# Fitting a minibinder to a bacterial CBS domain-containing protein

The surface this binder covers, on a bacterial CBS domain-containing protein, is built around a short strand, a neighboring helix and the loops beside them. Nonpolar side chains gather in the middle, with charged ones around the rim.

The target sequence is: MLHIRDIMTTRVATVSMDDRLSVIKEIFEQAHFRHLLVLEEEELVGVISDRDLFRAISPYLDSEAEMSRDTETLNRRAHQIMSRHPITIAPQLTVREGVKLMLEKNVSCLPVLENGALVGIISWKDLLRAALDSDAF

The 88-residue minibinder starts as: EKERGIAEIQLFESDGEEYAIIRVYDLNGKFVYHGVVSGLEPGSISTKTVKLTDVDNPKKTVYADDLIIDSTDPTVTRYIAPVVLKKQ

Computed backbone of the complex, before any changes:
Amino acid sequence: MLHIRDIMTTRVATVSMDDRLSVIKEIFEQAHFRHLLVLEEEELVGVISDRDLFRAISPYLDSEAEMSRDTETLNRRAHQIMSRHPITIAPQLTVREGVKLMLEKNVSCLPVLENGALVGIISWKDLLRAALDSDAF
Amino acid sequence: EKERGIAEIQLFESDGEEYAIIRVYDLNGKFVYHGVVSGLEPGSISTKTVKLTDVDNPKKTVYADDLIIDSTDPTVTRYIAPVVLKKQ
């Protein structure tokens, strides 16, 4: 029986509450994922999706119409746009319980917390890969 | 024309690929440049020329030549290294 800790990603992409959106934009531009976790010191305090970023920054960035007020949107901080109180999962739960939680809460990723500490992240893709490897189909 | 700093290198993985977030601080501890490196192989040592963007002026860039990115210790996700920067 597979558990969340068996399939989770342990090198998790995180930013701090005070990281500027310029950093977050660059991460989303260079990496192939949809969510960044936001930490205050070592505590998980929020999550930013690529949609959250697109809503927060000027659509004129990197265009001929760009003005200084457009580049100023990049000086906003992670805590100003993040969703607080993300849905999380414990690493000892089963993959089946992880799938159920994602469906029930309508979320595509789950930060993994153990005793309040961030220890990993799991996505829909991770759950699907585990299902294929288990011959559940 | 060279500038010295401290790089914080933060490693993360997605879909079997590895990336690094590079945050550069000046010698007074001020966050001054950032960048992201892609195309890293997990568990490897890489040497990269990294394009870095000024935190206060997104149009200003500098480069870190020969930045060593070491992901060989799976228990280390974040570490500090000295860096020398130059303008292109």

All structures and outcomes here come from comparing computed models of the interface, and none is measured. Each variant is built on the current lead, the best design so far, and is judged against it.

## The nonpolar patch and the arginines around it

What does F12L+H34Y do to the binder's first and third strands? It ranks about the same as the starting design. Binder F12 rests on a nonpolar patch formed by target A13, A31 and F33, and leucine still reaches A13 and F33. Binder Y34 stays against target S22 and V23, but trades histidine's hydrogen bond to E26 for packing. Neither substitution is kept.

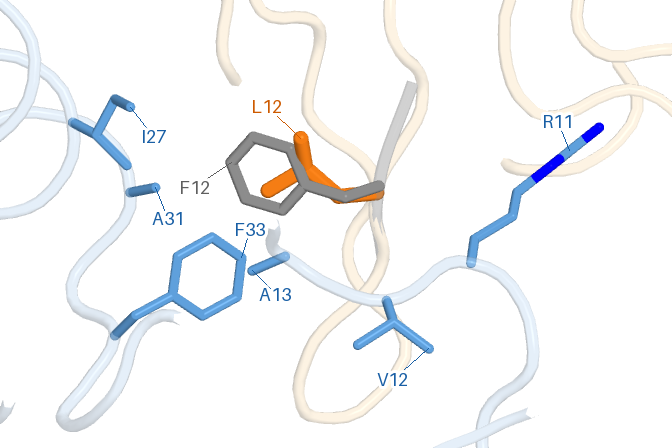
The binder's F12L substitution near target A13, A31 and F33, with the old side chain in gray, the new one in orange and target residues in blue. Throughout, dashed lines are the polar contacts of just the one model drawn; the text counts only contacts that most of the models share.

How does D56A, in a binder loop, fare? Predicted affinity is essentially unchanged. Alanine gives up the salt bridge to target R20, and the backbone of binder V55 loses its hydrogen bond to that arginine. These rim contacts appear to contribute little.

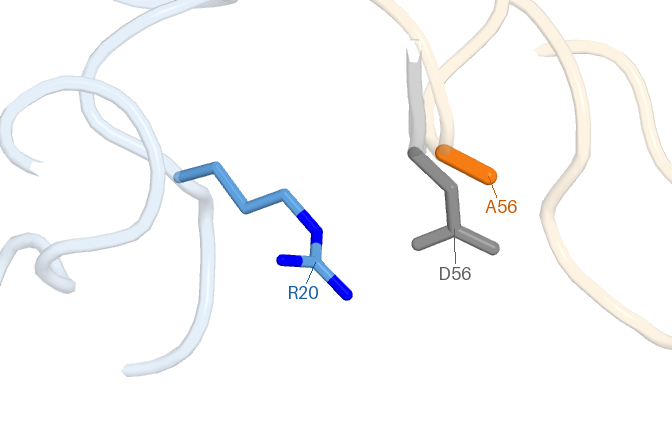
Binder D56A beside target R20.

What happens with S71D+D73Y in another loop? The predicted effect is neutral. Both original residues hydrogen bond to target R11 through their backbones. Afterward, binder D71 forms a salt bridge with it, Y73 only grazes it, and P74 picks up a backbone hydrogen bond. Binder L11 and E13 stop packing against the arginine, so gains and losses may cancel.

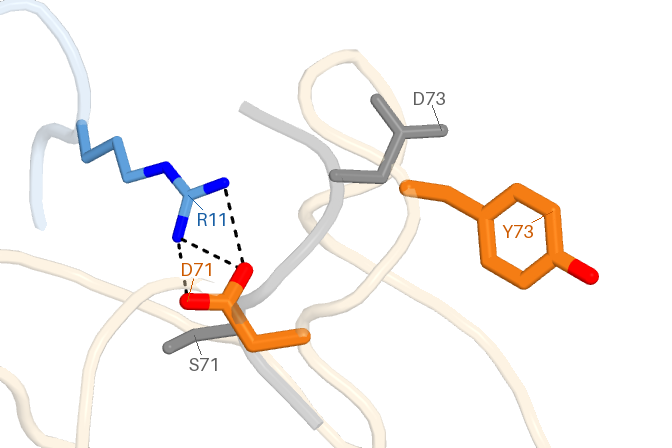
Binder S71D+D73Y around target R11.

Does P74D, in the same loop, make a difference? The ranking holds steady. Proline makes only glancing contact with target R11, and so does aspartate. A complementary charge nearby does not guarantee a salt bridge.

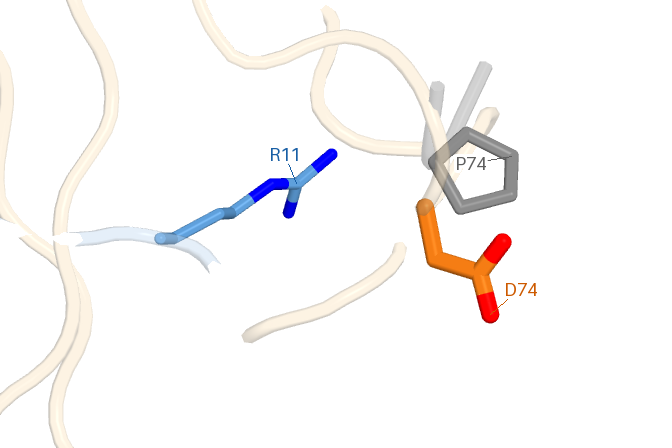
Binder P74D near target R11.

What comes of adding a hydroxyl group with F12Y? This substitution is expected to reduce affinity. Tyrosine keeps the contacts with target A13, A31 and F33 and adds V12, while binder V36 loses its backbone hydrogen bond to target E26. A plausible cost is that the hydroxyl sits against a nonpolar patch with no hydrogen-bond partner on the target.

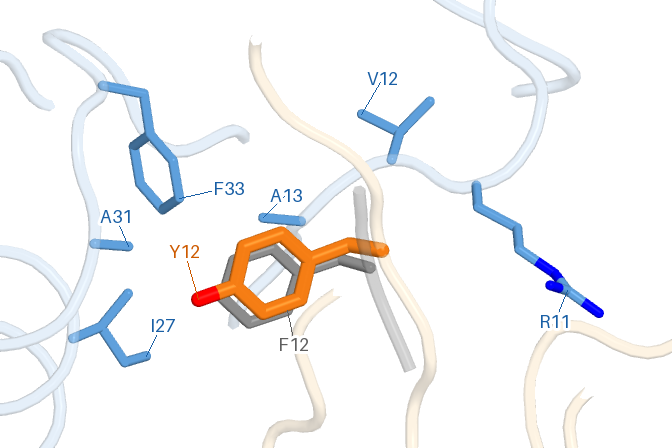
Binder F12Y among target V12, A13, A31 and F33.

How does the charged pair F12D+H34R compare? It ranks far worse. The original residues lie against the target's nonpolar patch and helix, but this variant cannot be placed reliably, so its contacts are unknown. Burying aspartate at the patch would probably be costly, though its effect cannot be separated from that of H34R.

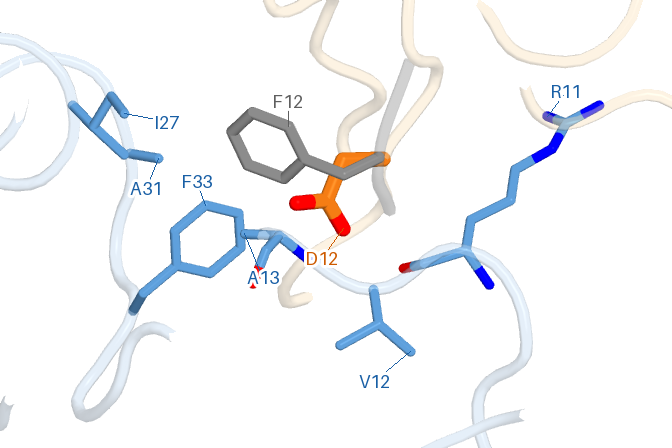
Binder F12D shown with target A13, I27, A31 and F33.

What about the small polar substitution D56S? The modelled interface is no better or worse. As with alanine, target R20 loses its salt bridge to this position and its hydrogen bond to the binder's V55 backbone. Together, the variants suggest that binder D56 is dispensable.

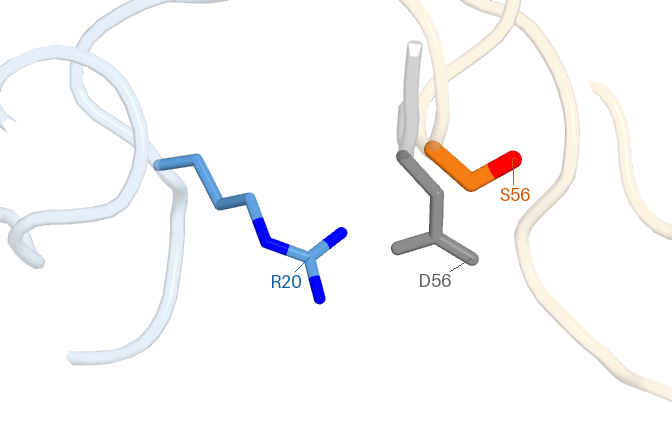
Binder D56S next to target R20.

What follows from removing a hydroxyl with Y19F, on the second strand? The variant ranks level with the current lead. Phenylalanine stays on target A31 but no longer packs against Q30, and binder S14 loses its hydrogen bond to the target's H32 backbone. In this setting, the hydroxyl seems to add little.

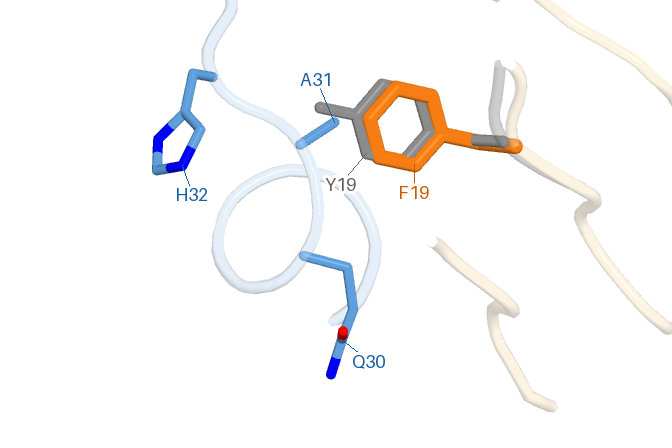
Binder Y19F alongside target Q30, A31 and H32.

How does the neighboring substitution E18Q perform? It is expected to leave affinity about where it is. The salt bridge to target R11 becomes a hydrogen bond, suggesting that binder position 18 does not need a charge. The starting design is still the current lead.

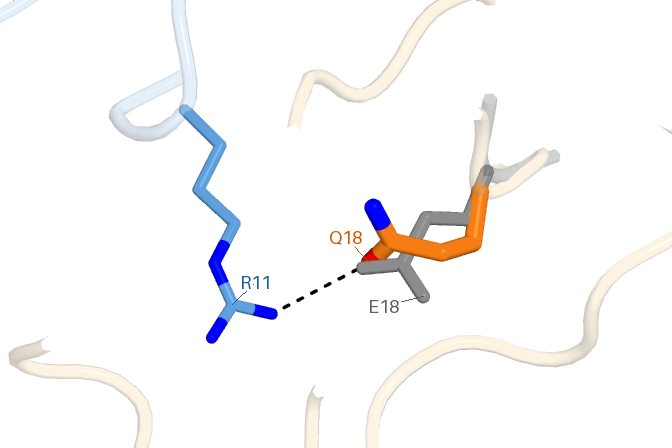
Binder E18Q with target R11.

## The charged rim and the binder's strands

What is the effect of E18L+V55E? The modelled interface improves, and this variant becomes the current lead. Binder L18 gives up the salt bridge to target R11 and scarcely reaches it. In the loop, E55 retains valine's backbone hydrogen bond to target R20 but not its packing. Elsewhere, binder K59 gains a salt bridge to target D62, while binder F31 loses contact with target V23.

Placing an acid near target R20 may improve the charge balance, although no salt bridge forms between them. The contacts do not clearly explain the gain, and neither substitution can take the credit alone. Both are carried forward.

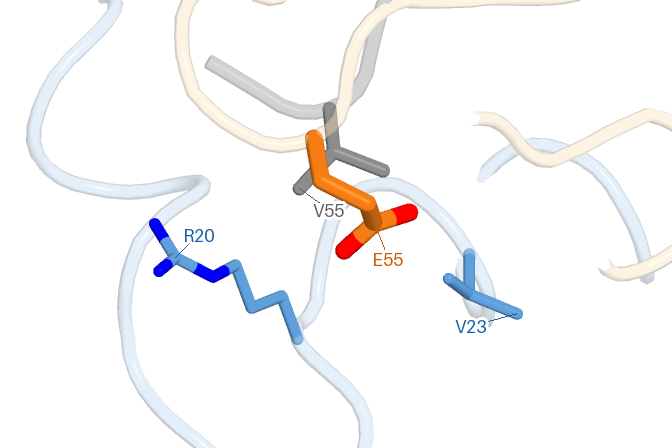
Binder V55E near target R20 and V23.

Where does I21Y+K59L land? It ranks worse than the current lead. On the second strand, tyrosine preserves isoleucine's packing against target I27, reaches V23 and hydrogen bonds to D19. Leucine, however, forfeits lysine's salt bridges to target D62 and E66, and packing against target S22, A31 and L74 is lost at other binder positions. The missing charge, the bulkier ring or both could be responsible.

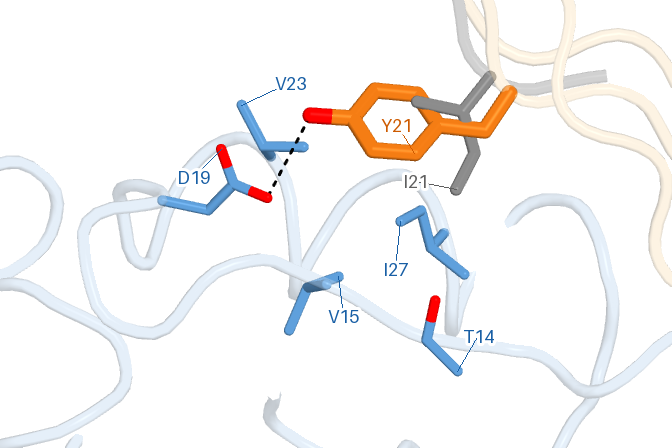
Binder I21Y among target D19, V23 and I27.

What if S14G removes a side chain from the first strand? The predicted effect is negligible. In the current lead, serine only brushes target H32 and F33, so there seems little to lose. Glycine remains in faint contact with F33, while binder F12 and Y19 gain packing against target I27 and F33, respectively.

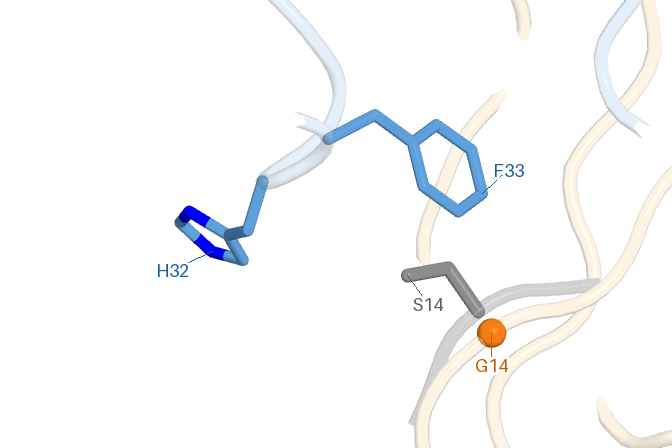
Binder S14G beside target H32 and F33.

How do the larger side chains of L18F+Y19W fare? The modelled interface deteriorates. Binder F18 lies against target R11, which leucine hardly reaches, and W19 keeps the contact with target A31 while adding a hydrogen bond to the Q30 backbone. Meanwhile, binder E13 loses its packing and salt bridge with target R11. The added bulk may displace a more useful interaction than any it creates.

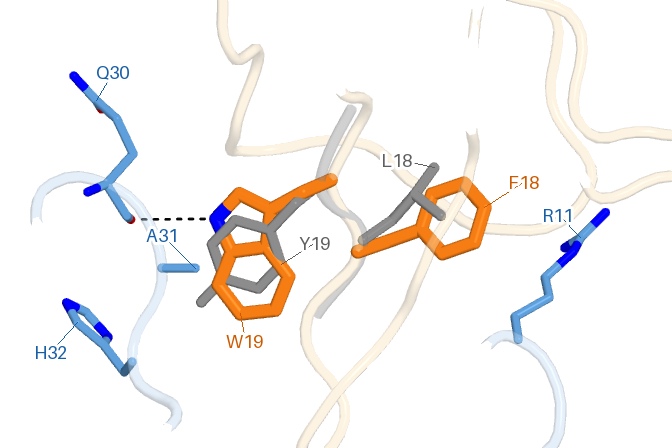
Binder L18F+Y19W with target R11, Q30, A31 and H32.

What does F12H+E55F bring? The predicted effect is negative. Histidine hydrogen bonds to the target's A13 backbone but loses phenylalanine's contact with A31. Binder F55 packs against target R20 and V23 in place of the backbone hydrogen bond to R20, and packing elsewhere on target S22, E26 and L74 thins out. A penalty for polarity at binder position 12 would agree with F12Y, but E55F may also contribute.

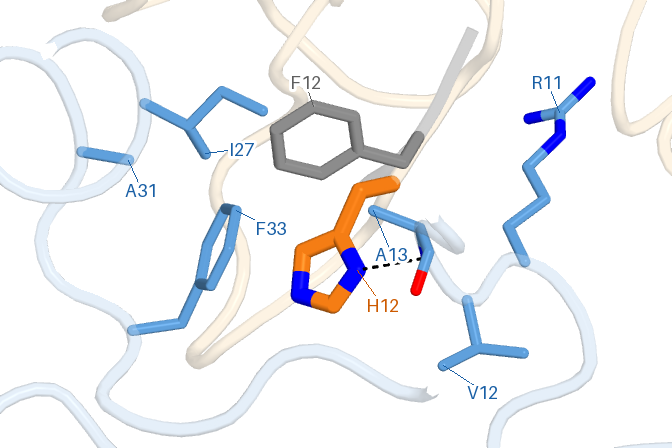
Binder F12H near target V12, A13, A31 and F33.

## Along the target's short strand and its flanking loops

Does Q10L+R23K shift the ranking? It stays about the same. On the binder's first strand, leucine cannot make glutamine's hydrogen bonds to target T14 and only skims V12 and T14. On the second, lysine preserves arginine's salt bridge to target D19, so either positive side chain appears to serve.

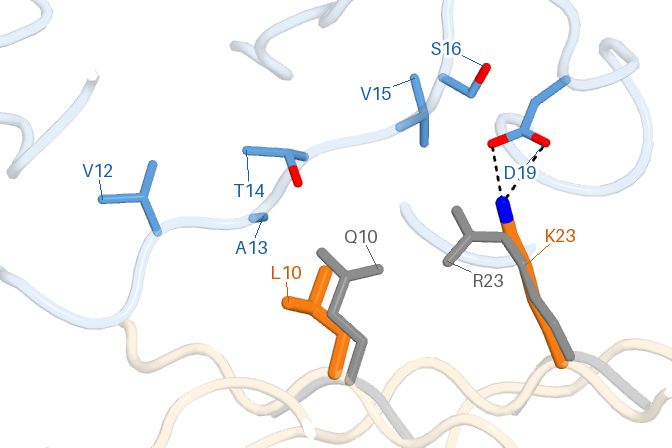
Binder Q10L+R23K along target V12, T14 and D19.

What happens when E55Q removes a charge? Predicted affinity hardly moves. Glutamine keeps the hydrogen bond to target R20, which comes from the binder's backbone. This argues against the negative charge at position 55 as the main reason that E18L+V55E ranks better.

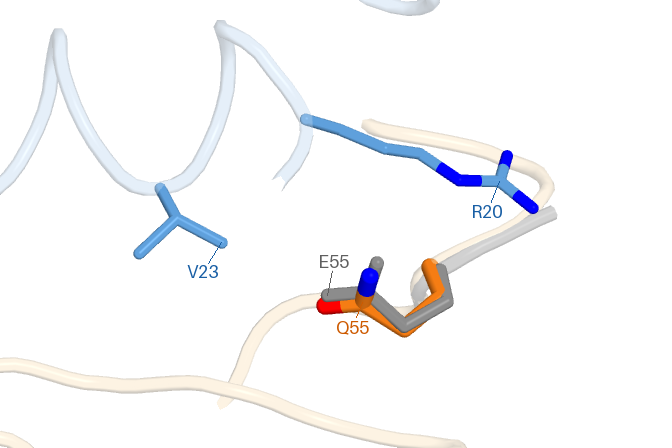
Binder E55Q beside target R20 and V23.

How does the loop substitution V76Q compare? It ranks on a par with the current lead. Valine and glutamine make the same backbone hydrogen bond to target R11, which probably explains why the choice of side chain matters so little.

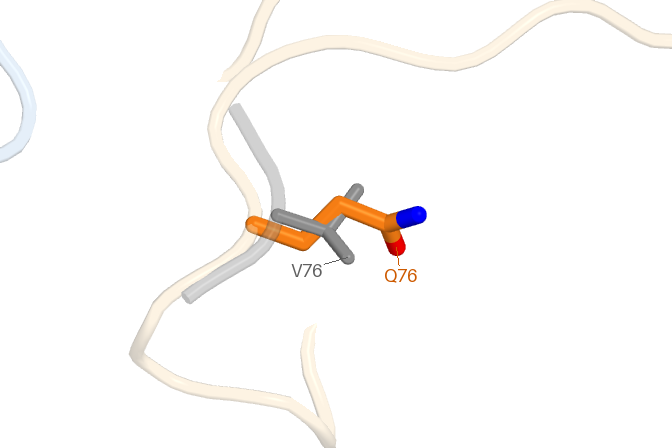
A close view of the binder's V76Q substitution.

What does L11F do on the first strand? The predicted effect is again neutral. Leucine packs against target R11, whereas phenylalanine only grazes R11 and V12. Binder S71, D73 and V76 lose their backbone hydrogen bonds to the arginine, while binder H34 gains a hydrogen bond to target S22. The contacts leave it unclear why these losses cost so little.

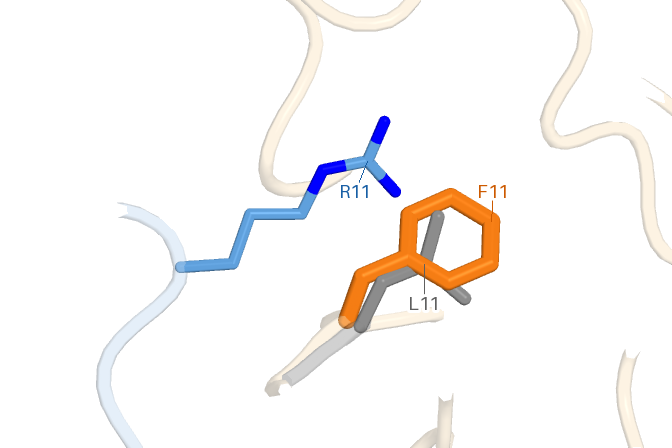
Binder L11F next to target R11.

What comes of trading a ring for a methyl group with F12A? The substitution is expected to enhance affinity, and it joins the current lead. Alanine still touches target A13 and F33 but gives up V12 and A31. Binder Y19 now packs against target F33 and hydrogen bonds to the backbone and side chain of H32, while binder Q10 loses its hydrogen bond to the side chain of target T14.

One reading is that alanine keeps the patch nonpolar while leaving room for binder Y19 to settle in. Some of those tyrosine contacts also appear with F12H+E55F, which ranks worse, so they are unlikely to be the whole explanation.

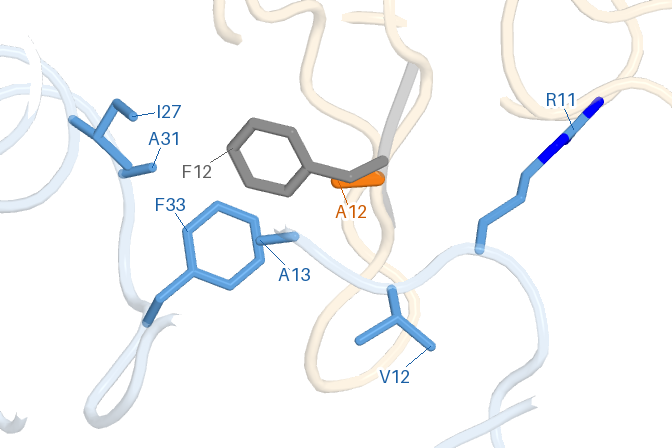
Binder F12A among target V12, A13, A31 and F33.

## The interface as a whole

The best design overall carries F12A+E18L+V55E. It ranks far better than the start, and its interface is predicted with confidence.

Its sequence is: EKERGIAEIQLAESDGELYAIIRVYDLNGKFVYHGVVSGLEPGSISTKTVKLTDEDNPKKTVYADDLIIDSTDPTVTRYIAPVVLKKQ

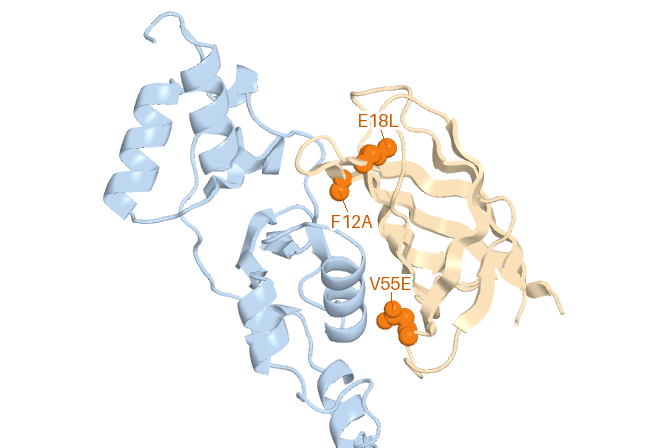
The whole final complex, with the target in pale blue, the binder in pale orange and the side chains of F12A+E18L+V55E as orange spheres.

The predictions favor a binder whose strands lay compact nonpolar side chains across the middle of this site. Binder A12 covers target A13 and F33, binder I21 meets target A13 and I27, and binder V36 lies along the helix next to H34. At binder position 19, tyrosine offers a ring for target A31 and F33 and a hydroxyl for H32.

Around that center, the favored design matches charges: binder E13 with target R11, D15 with target K125, R23 with target D19, and K59 with target D62 and E66. Binder E13 also pairs backbone to backbone with target R11, and binder Q10 and R78 hydrogen bond to target T14. These positions are not varied alone, so their individual worth is uncertain. Binder positions 14, 56, 74 and 76 accept the substitutions tried, and neither 18 nor 55 appears to need a charge.

The predictions argue most consistently against polar or charged side chains at binder position 12, although only F12Y isolates that penalty. More tentatively, they disfavor enlarging positions 18 and 19 together, or adding a ring at 21 while removing the lysine at 59. At the target's central patch, they favor a small nonpolar residue that leaves its neighbors room to fit.